A tryptophan on a loop is the most distinctive residue of this site on a bacterial YdhG-like domain-containing protein. Near it lie strands bearing aromatic side chains, bordered by charged residues.

Target sequence: MTQPRLLAGGNPQIPKGEGNEPVQAYLDAMPGWKQQIGLLIDRLVLETVPGVAKAVKWNTPLYGLPGQGWFLAFHCFEKYVKVTFFQGMSLAPIPPGKSKQPHVRYLDIRETDEVDEPQLVHWIAQASALPGERQ

The starting design is a helical minibinder of 75 residues: MSRREIVKREFDKIRKDRGLNLSDADFDEFYPKFMRVVSLLGLEDELASYANLGENESLRAMLQDVMEELEAERQ

All structures and binding outcomes here are computational estimates, and none has been measured.

In the starting model, binder Val37, Leu41 and Met62 gather around the target's Trp58. The end of binder helix 2 and the following loop make backbone hydrogen bonds to target Tyr106, while acidic residues on helix 4 pair with target Arg5, Lys16 and Lys57. Each variant is built on the running best and compared with it, and only swaps from an improved variant are carried forward.

## Variant 1: L40Y/G42M

The predicted effect of L40Y/G42M is strongly negative. Binder Leu40, in helix 2, originally rests against target Phe86, Gln101 and Glu133, and both it and loop residue Gly42 hydrogen-bond through the backbone to target Tyr106. The variant cannot be placed reliably, so its contacts are unknown and neither swap can be singled out.

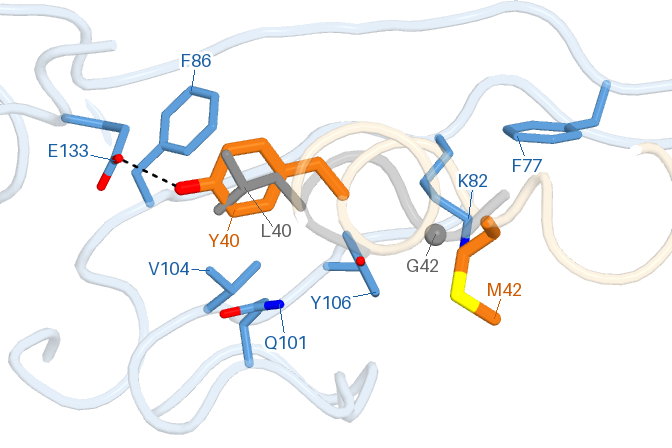
L40Y/G42M near target Phe86, Gln101 and Tyr106, with old side chains gray, new ones orange and target residues blue. Only one of the repeated predictions is pictured each time, with dashes for its possible hydrogen bonds; only those that persist from model to model count as bonds in the text.

## Variant 2: E44D

E44D, in helix 3, has a neutral predicted effect. Aspartate touches target Lys100 as glutamate does, suggesting that a shorter acid serves equally well beside this lysine.

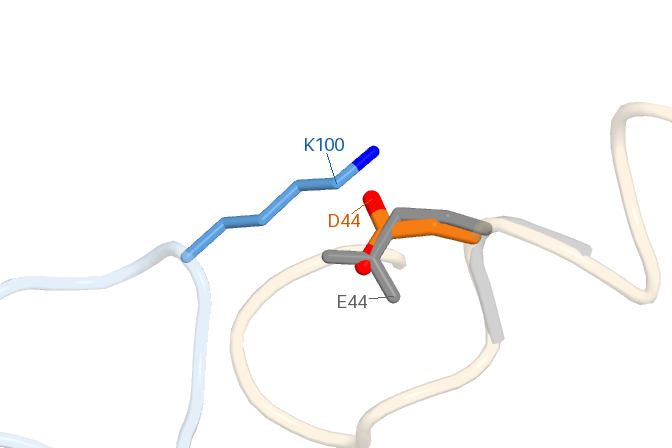
E44D beside target Lys100.

## Variant 3: L40F

For L40F, the predicted effect is negligible. The ring keeps leucine's partners and reaches target Val104, while its backbone adds a hydrogen bond to target Thr84. Elsewhere, binder Lys33 engages target Gln135 and binder Ser58 leaves target Leu7. There appears to be room for a larger hydrophobic group, without net benefit.

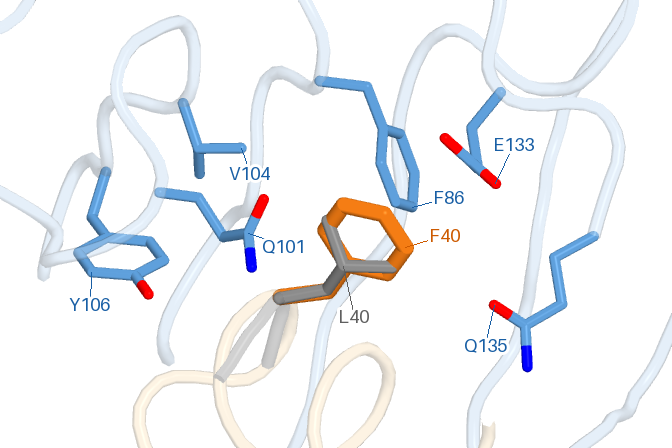
L40F among target Phe86, Gln101, Val104 and Glu133.

## Variant 4: L40S/L41E

L40S/L41E has a large negative predicted effect. The original leucines cover target Phe86, Trp58 and Thr60, and the variant yields no dependable model of the complex. A small polar residue and an acid probably make poor cover for this largely nonpolar surface.

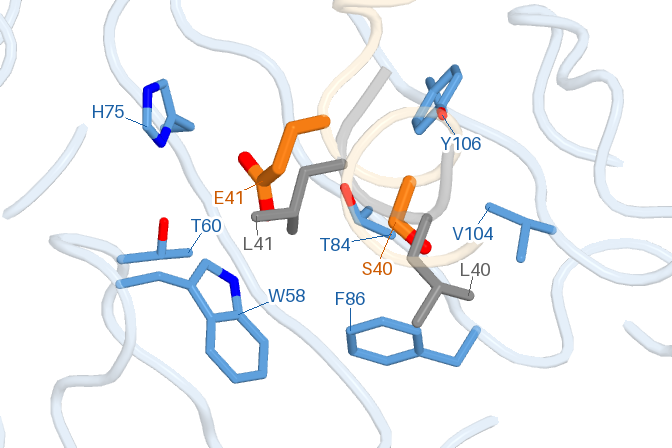
L40S/L41E with target Trp58, Thr60 and Phe86.

## Variant 5: S39L/L40K

With S39L/L40K, the predicted effect is sharply negative. Binder Leu39 lacks the hydroxyl with which serine bonds to target Gln101. Binder Lys40 forms a salt bridge to target Glu133, but binder Arg36 loses its own. The lysine may merely displace an existing pairing while bringing charge against target Phe86.

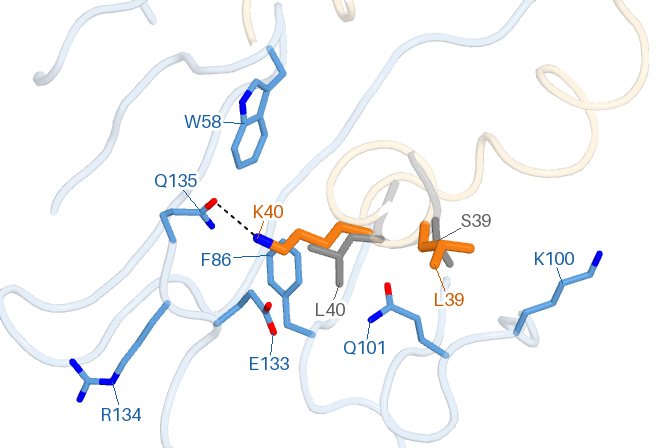
S39L/L40K near target Phe86, Gln101 and Glu133.

## Variant 6: V37Y

The helix 2 swap V37Y has a negative predicted effect. Tyrosine retains valine's contact with target Trp58 and extends to Gln135. However, binder Glu69 loses its hydrogen bond to that tryptophan, and binder Glu44 leaves target Lys100. The bulkier ring may shift the surrounding fit.

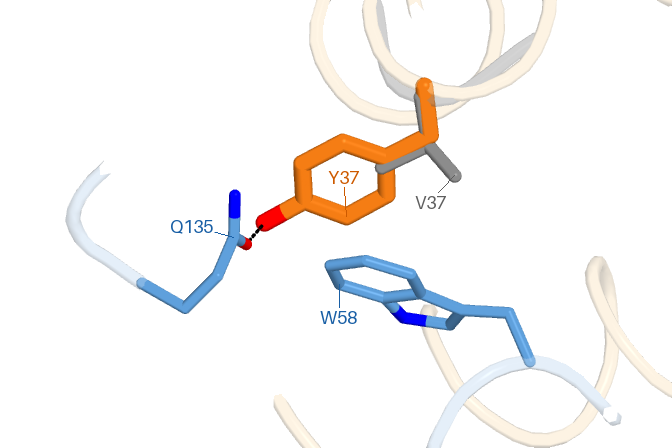
V37Y with target Trp58 and Gln135.

## Variant 7: E46F

E46F, in helix 3, produces a strongly negative predicted effect. Binder Glu46 has no consistent partner on the target, and the variant's placement is uncertain. The contacts do not explain this result.

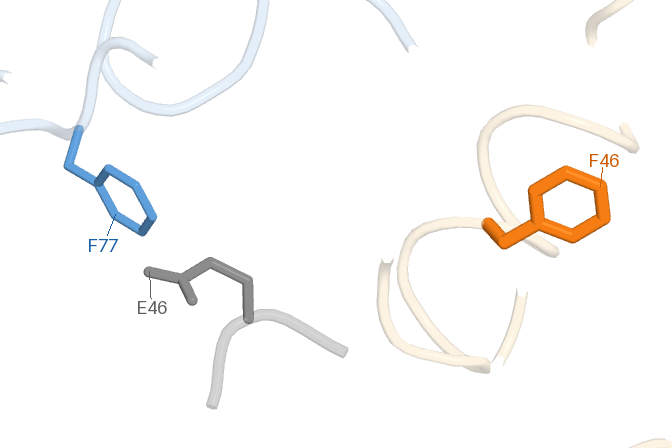
E46F overlaid on the earlier design's pose, beside target Phe77.

## Variant 8: R36V/L40I

Together, R36V/L40I have a negative predicted effect. Binder Arg36 forms a salt bridge with target Glu133 and a hydrogen bond with Gln135, whereas valine only grazes them. Binder Ile40 still meets target Phe86 but not Gln101, which also loses its hydrogen bond to binder Ser39. Lost polar contacts are a plausible cause, though either swap could contribute.

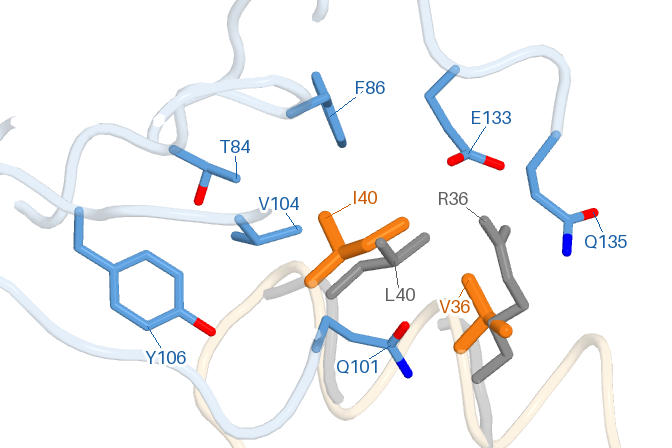
R36V/L40I among target Phe86, Gln101, Glu133 and Gln135.

## Variant 9: E68D

E68D leaves predicted binding essentially unchanged. Either acid at this helix 4 position forms a salt bridge with target Lys16, whose flexibility probably absorbs the difference in length.

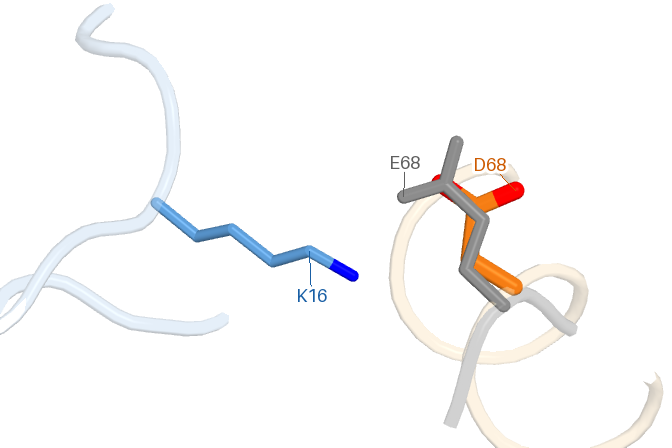
E68D beside target Lys16.

## Variant 10: L43G

For L43G, the predicted effect is large and negative. Binder Leu43, in helix 3, lies against target His75 and Phe77, while glycine scarcely reaches the latter. Removing the side chain likely uncovers these rings and may also loosen the helix.

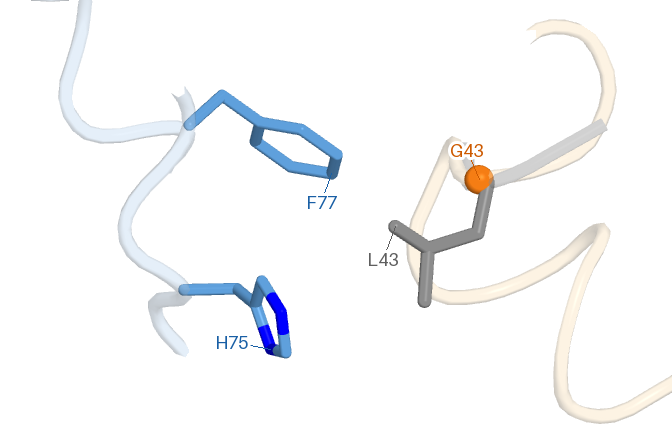
L43G with target His75 and Phe77.

## Variant 11: L43M

L43M is neutral in its predicted effect. Methionine gives up target His75 but stays against Phe77. Taken with the glycine result, this suggests that hydrophobic cover of the phenylalanine matters more than leucine's exact shape.

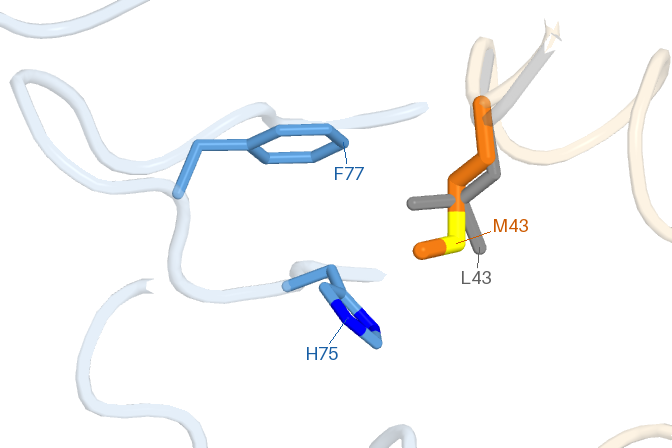
L43M with target His75 and Phe77.

## Variant 12: L41Y/E44Q

The pair L41Y/E44Q has a strongly negative predicted effect. Binder Tyr41 adds target Ala73 and Phe86 to leucine's partners, and binder Gln44 still touches target Lys100, though without a charge. On helix 4, Glu68 loses its salt bridge to target Lys16 and Glu69 its hydrogen bond to target Trp58. Extra central packing may come at the expense of the rim, but the swaps are not separated.

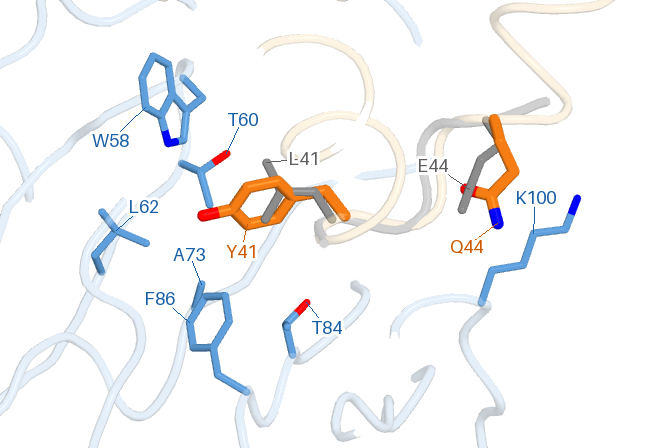
L41Y/E44Q near target Trp58, Ala73, Phe86 and Lys100.

## Variant 13: G42M

With G42M alone, the predicted effect is strongly negative. Methionine touches target Lys82 and Tyr106, but glycine's backbone hydrogen bond to that tyrosine disappears. Binder Leu41 also leaves target Trp58, and binder Glu44 leaves target Lys100. Glycine probably permits a turn that methionine distorts, which could also account for variant 1.

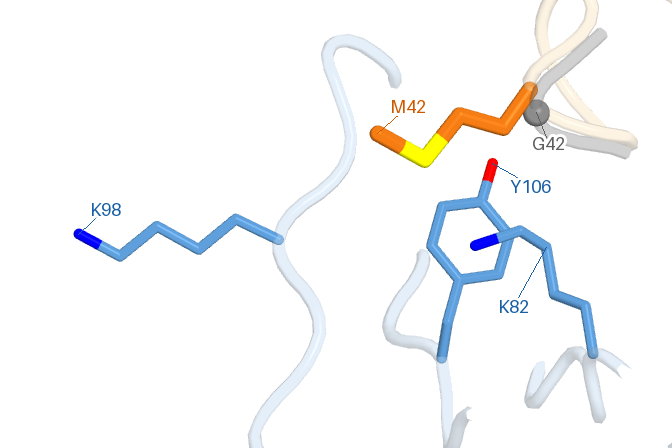
G42M beside target Lys82 and Tyr106.

## Variant 14: D45E/E57D

The predicted effect of D45E/E57D is positive, and both swaps enter the running best. Binder position 45 has no persistent target contact before or after. On helix 4, Asp57 keeps the salt bridge to target Arg5, shifts its packing to Leu7 and hydrogen-bonds to the Ala8 backbone. Binder Ser58 and Lys33 gain hydrogen bonds to target Asn11 and Gln135, respectively. The shorter acid may fit this strand more closely, although its contribution is not isolated.

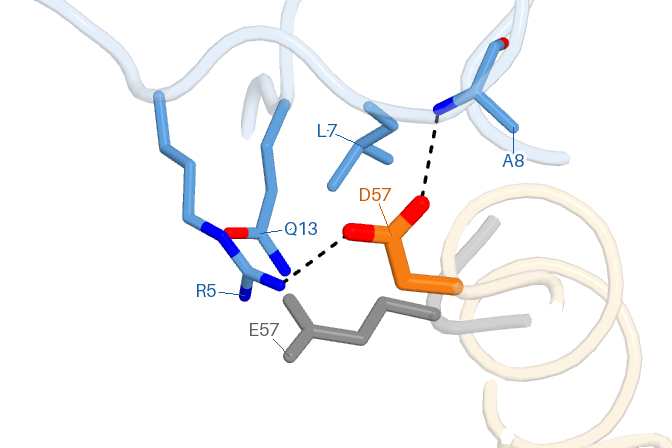
E57D with target Arg5, Leu7 and Ala8.

## Variant 15: L41I/E46D

L41I/E46D has no appreciable predicted effect. Binder Ile41 keeps target Trp58 and Thr60 and adds His75. Binder Glu46 touches target Phe77 in the running best, but aspartate hardly does. Binder Leu40 and Gly42 lose their backbone bonds to target Tyr106, while Leu40 gains one to target Thr84. Gains and losses appear to cancel.

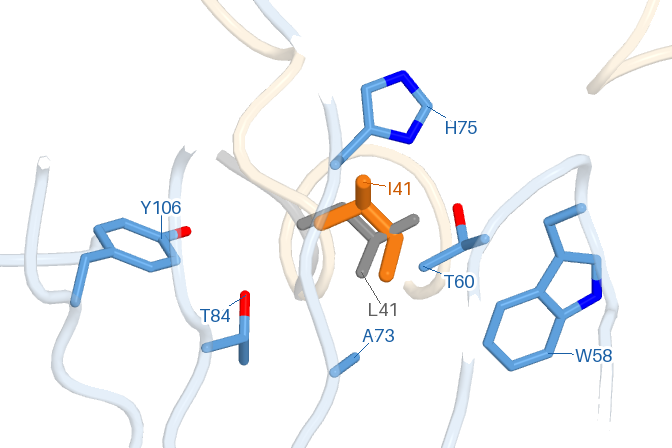
L41I among target Trp58, Thr60, His75 and Tyr106.

## Variant 16: S58R

S58R has a positive predicted effect and joins the running best. Serine at this helix 4 position contacts target Leu7 and Asn11. Arginine lies along both and Ala8, and hydrogen-bonds to target His75 and the backbone of Ala8 and Cys76. Binder Leu41 also engages that histidine. Arginine's reach and hydrogen-bond donors apparently outweigh the loss of salt bridges to target Lys16 and Lys57 from binder Asp65 and Glu69.

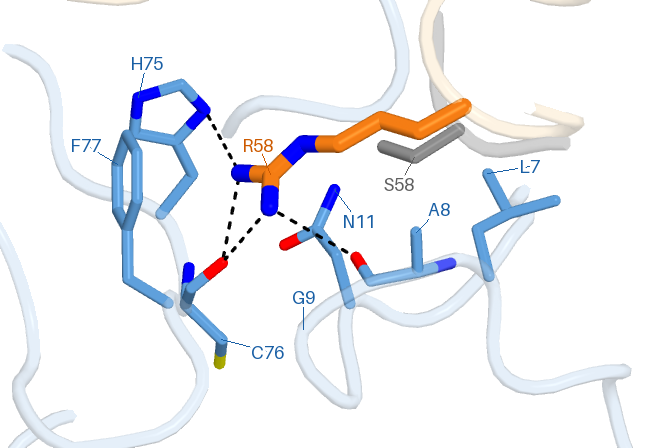
S58R among target Leu7, Ala8, Asn11, His75 and Cys76.

## Variant 17: L41W/E46K

For L41W/E46K, the predicted effect is sharply negative. Binder Trp41 touches the same residues as leucine but loses the backbone bond to target His75, and binder Lys46 finds no lasting partner. Binder Leu43, Arg58 and Met62 lose packing against target His75, Leu7 and Trp58, respectively. The large indole may wedge the surfaces apart, though the charge reversal could also contribute.

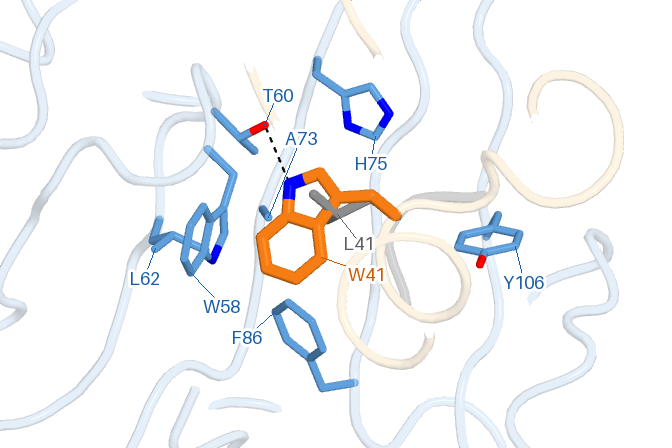
L41W among target Trp58, Thr60 and His75.

## Variant 18: V37I/D57E

V37I/D57E gives a negative predicted effect. Binder Ile37 meets target Trp58 as valine does. Binder Glu57 retains target Arg5 but loses Leu7 and the Ala8 backbone bond. This fits the preference for aspartate suggested by variant 14, although a second swap is again present.

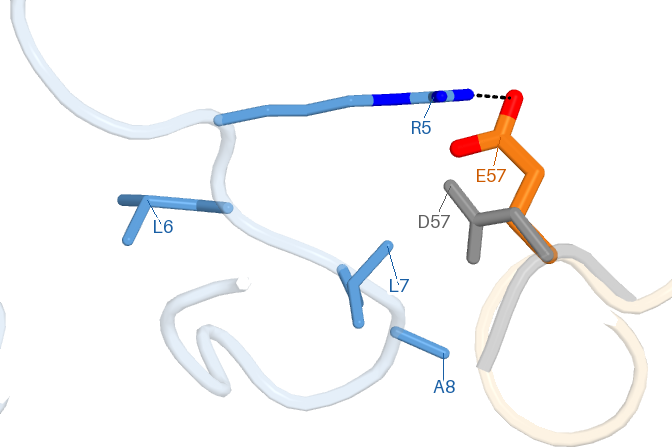
D57E with target Arg5, Leu7 and Ala8.

## Variant 19: E44W

The predicted effect of E44W is strongly negative. Glutamate rests against target Lys100, whereas tryptophan makes no stable target contact. Binder Leu41 trades target His75 for Phe86, and binder Arg3 approaches the like-charged target Lys100. Replacing the acid with a bulky ring may both shift the binder and leave that repulsion unbalanced.

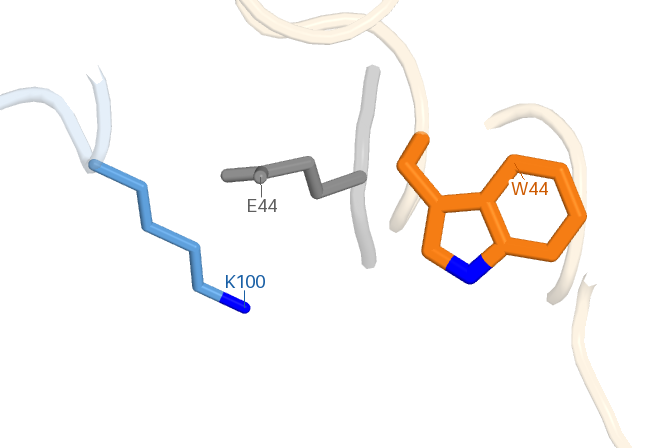
E44W beside target Lys100.

## The resulting design

The overall best is variant 16, which carries D45E/E57D/S58R: MSRREIVKREFDKIRKDRGLNLSDADFDEFYPKFMRVVSLLGLEEELASYANLGENDRLRAMLQDVMEELEAERQ

Relative to the start, the combined predicted effect is strongly positive, and the interface is modelled with confidence.

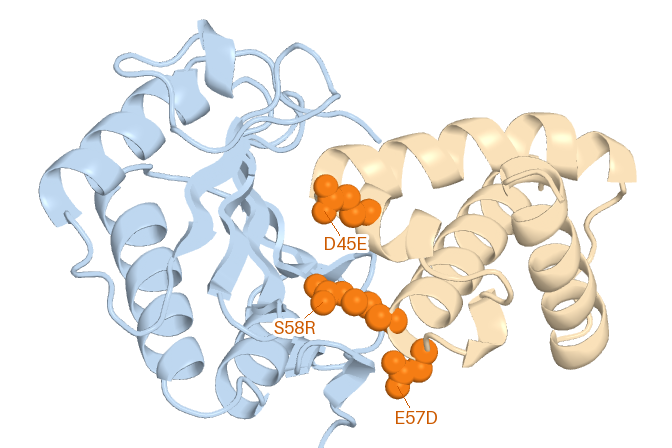
The final complex, with the target pale blue, the binder pale orange and the D45E/E57D/S58R side chains as orange spheres.

## What the target wants

The predictions favor a hydrophobic center of moderate size: binder Val37, Leu41 and Met62 around target Trp58, binder Leu40 against target Phe86, and binder Leu43 against target Phe77. Phenylalanine is tolerated at binder position 40, methionine at 43 and, alongside E46D, isoleucine at 41. Glycine is favored at 42, where the backbone meets target Tyr106.

Around this center, they favor polar side chains of suitable reach: a short acid at binder position 57 for target Arg5 and Ala8, and arginine at binder position 58 to span target Ala8, His75 and Cys76. The best design also keeps Arg36 opposite target Glu133, and acids of either length serve at binder positions 44 and 68, beside target Lys100 and Lys16.

The predictions disfavor the aromatic swaps tried at binder positions 37, 44 and 46, methionine at 42, and removal of the side chain at 43. Large rings at 41 and charged or small polar residues at 40 or 41 also look unfavorable, although that evidence comes only from paired swaps.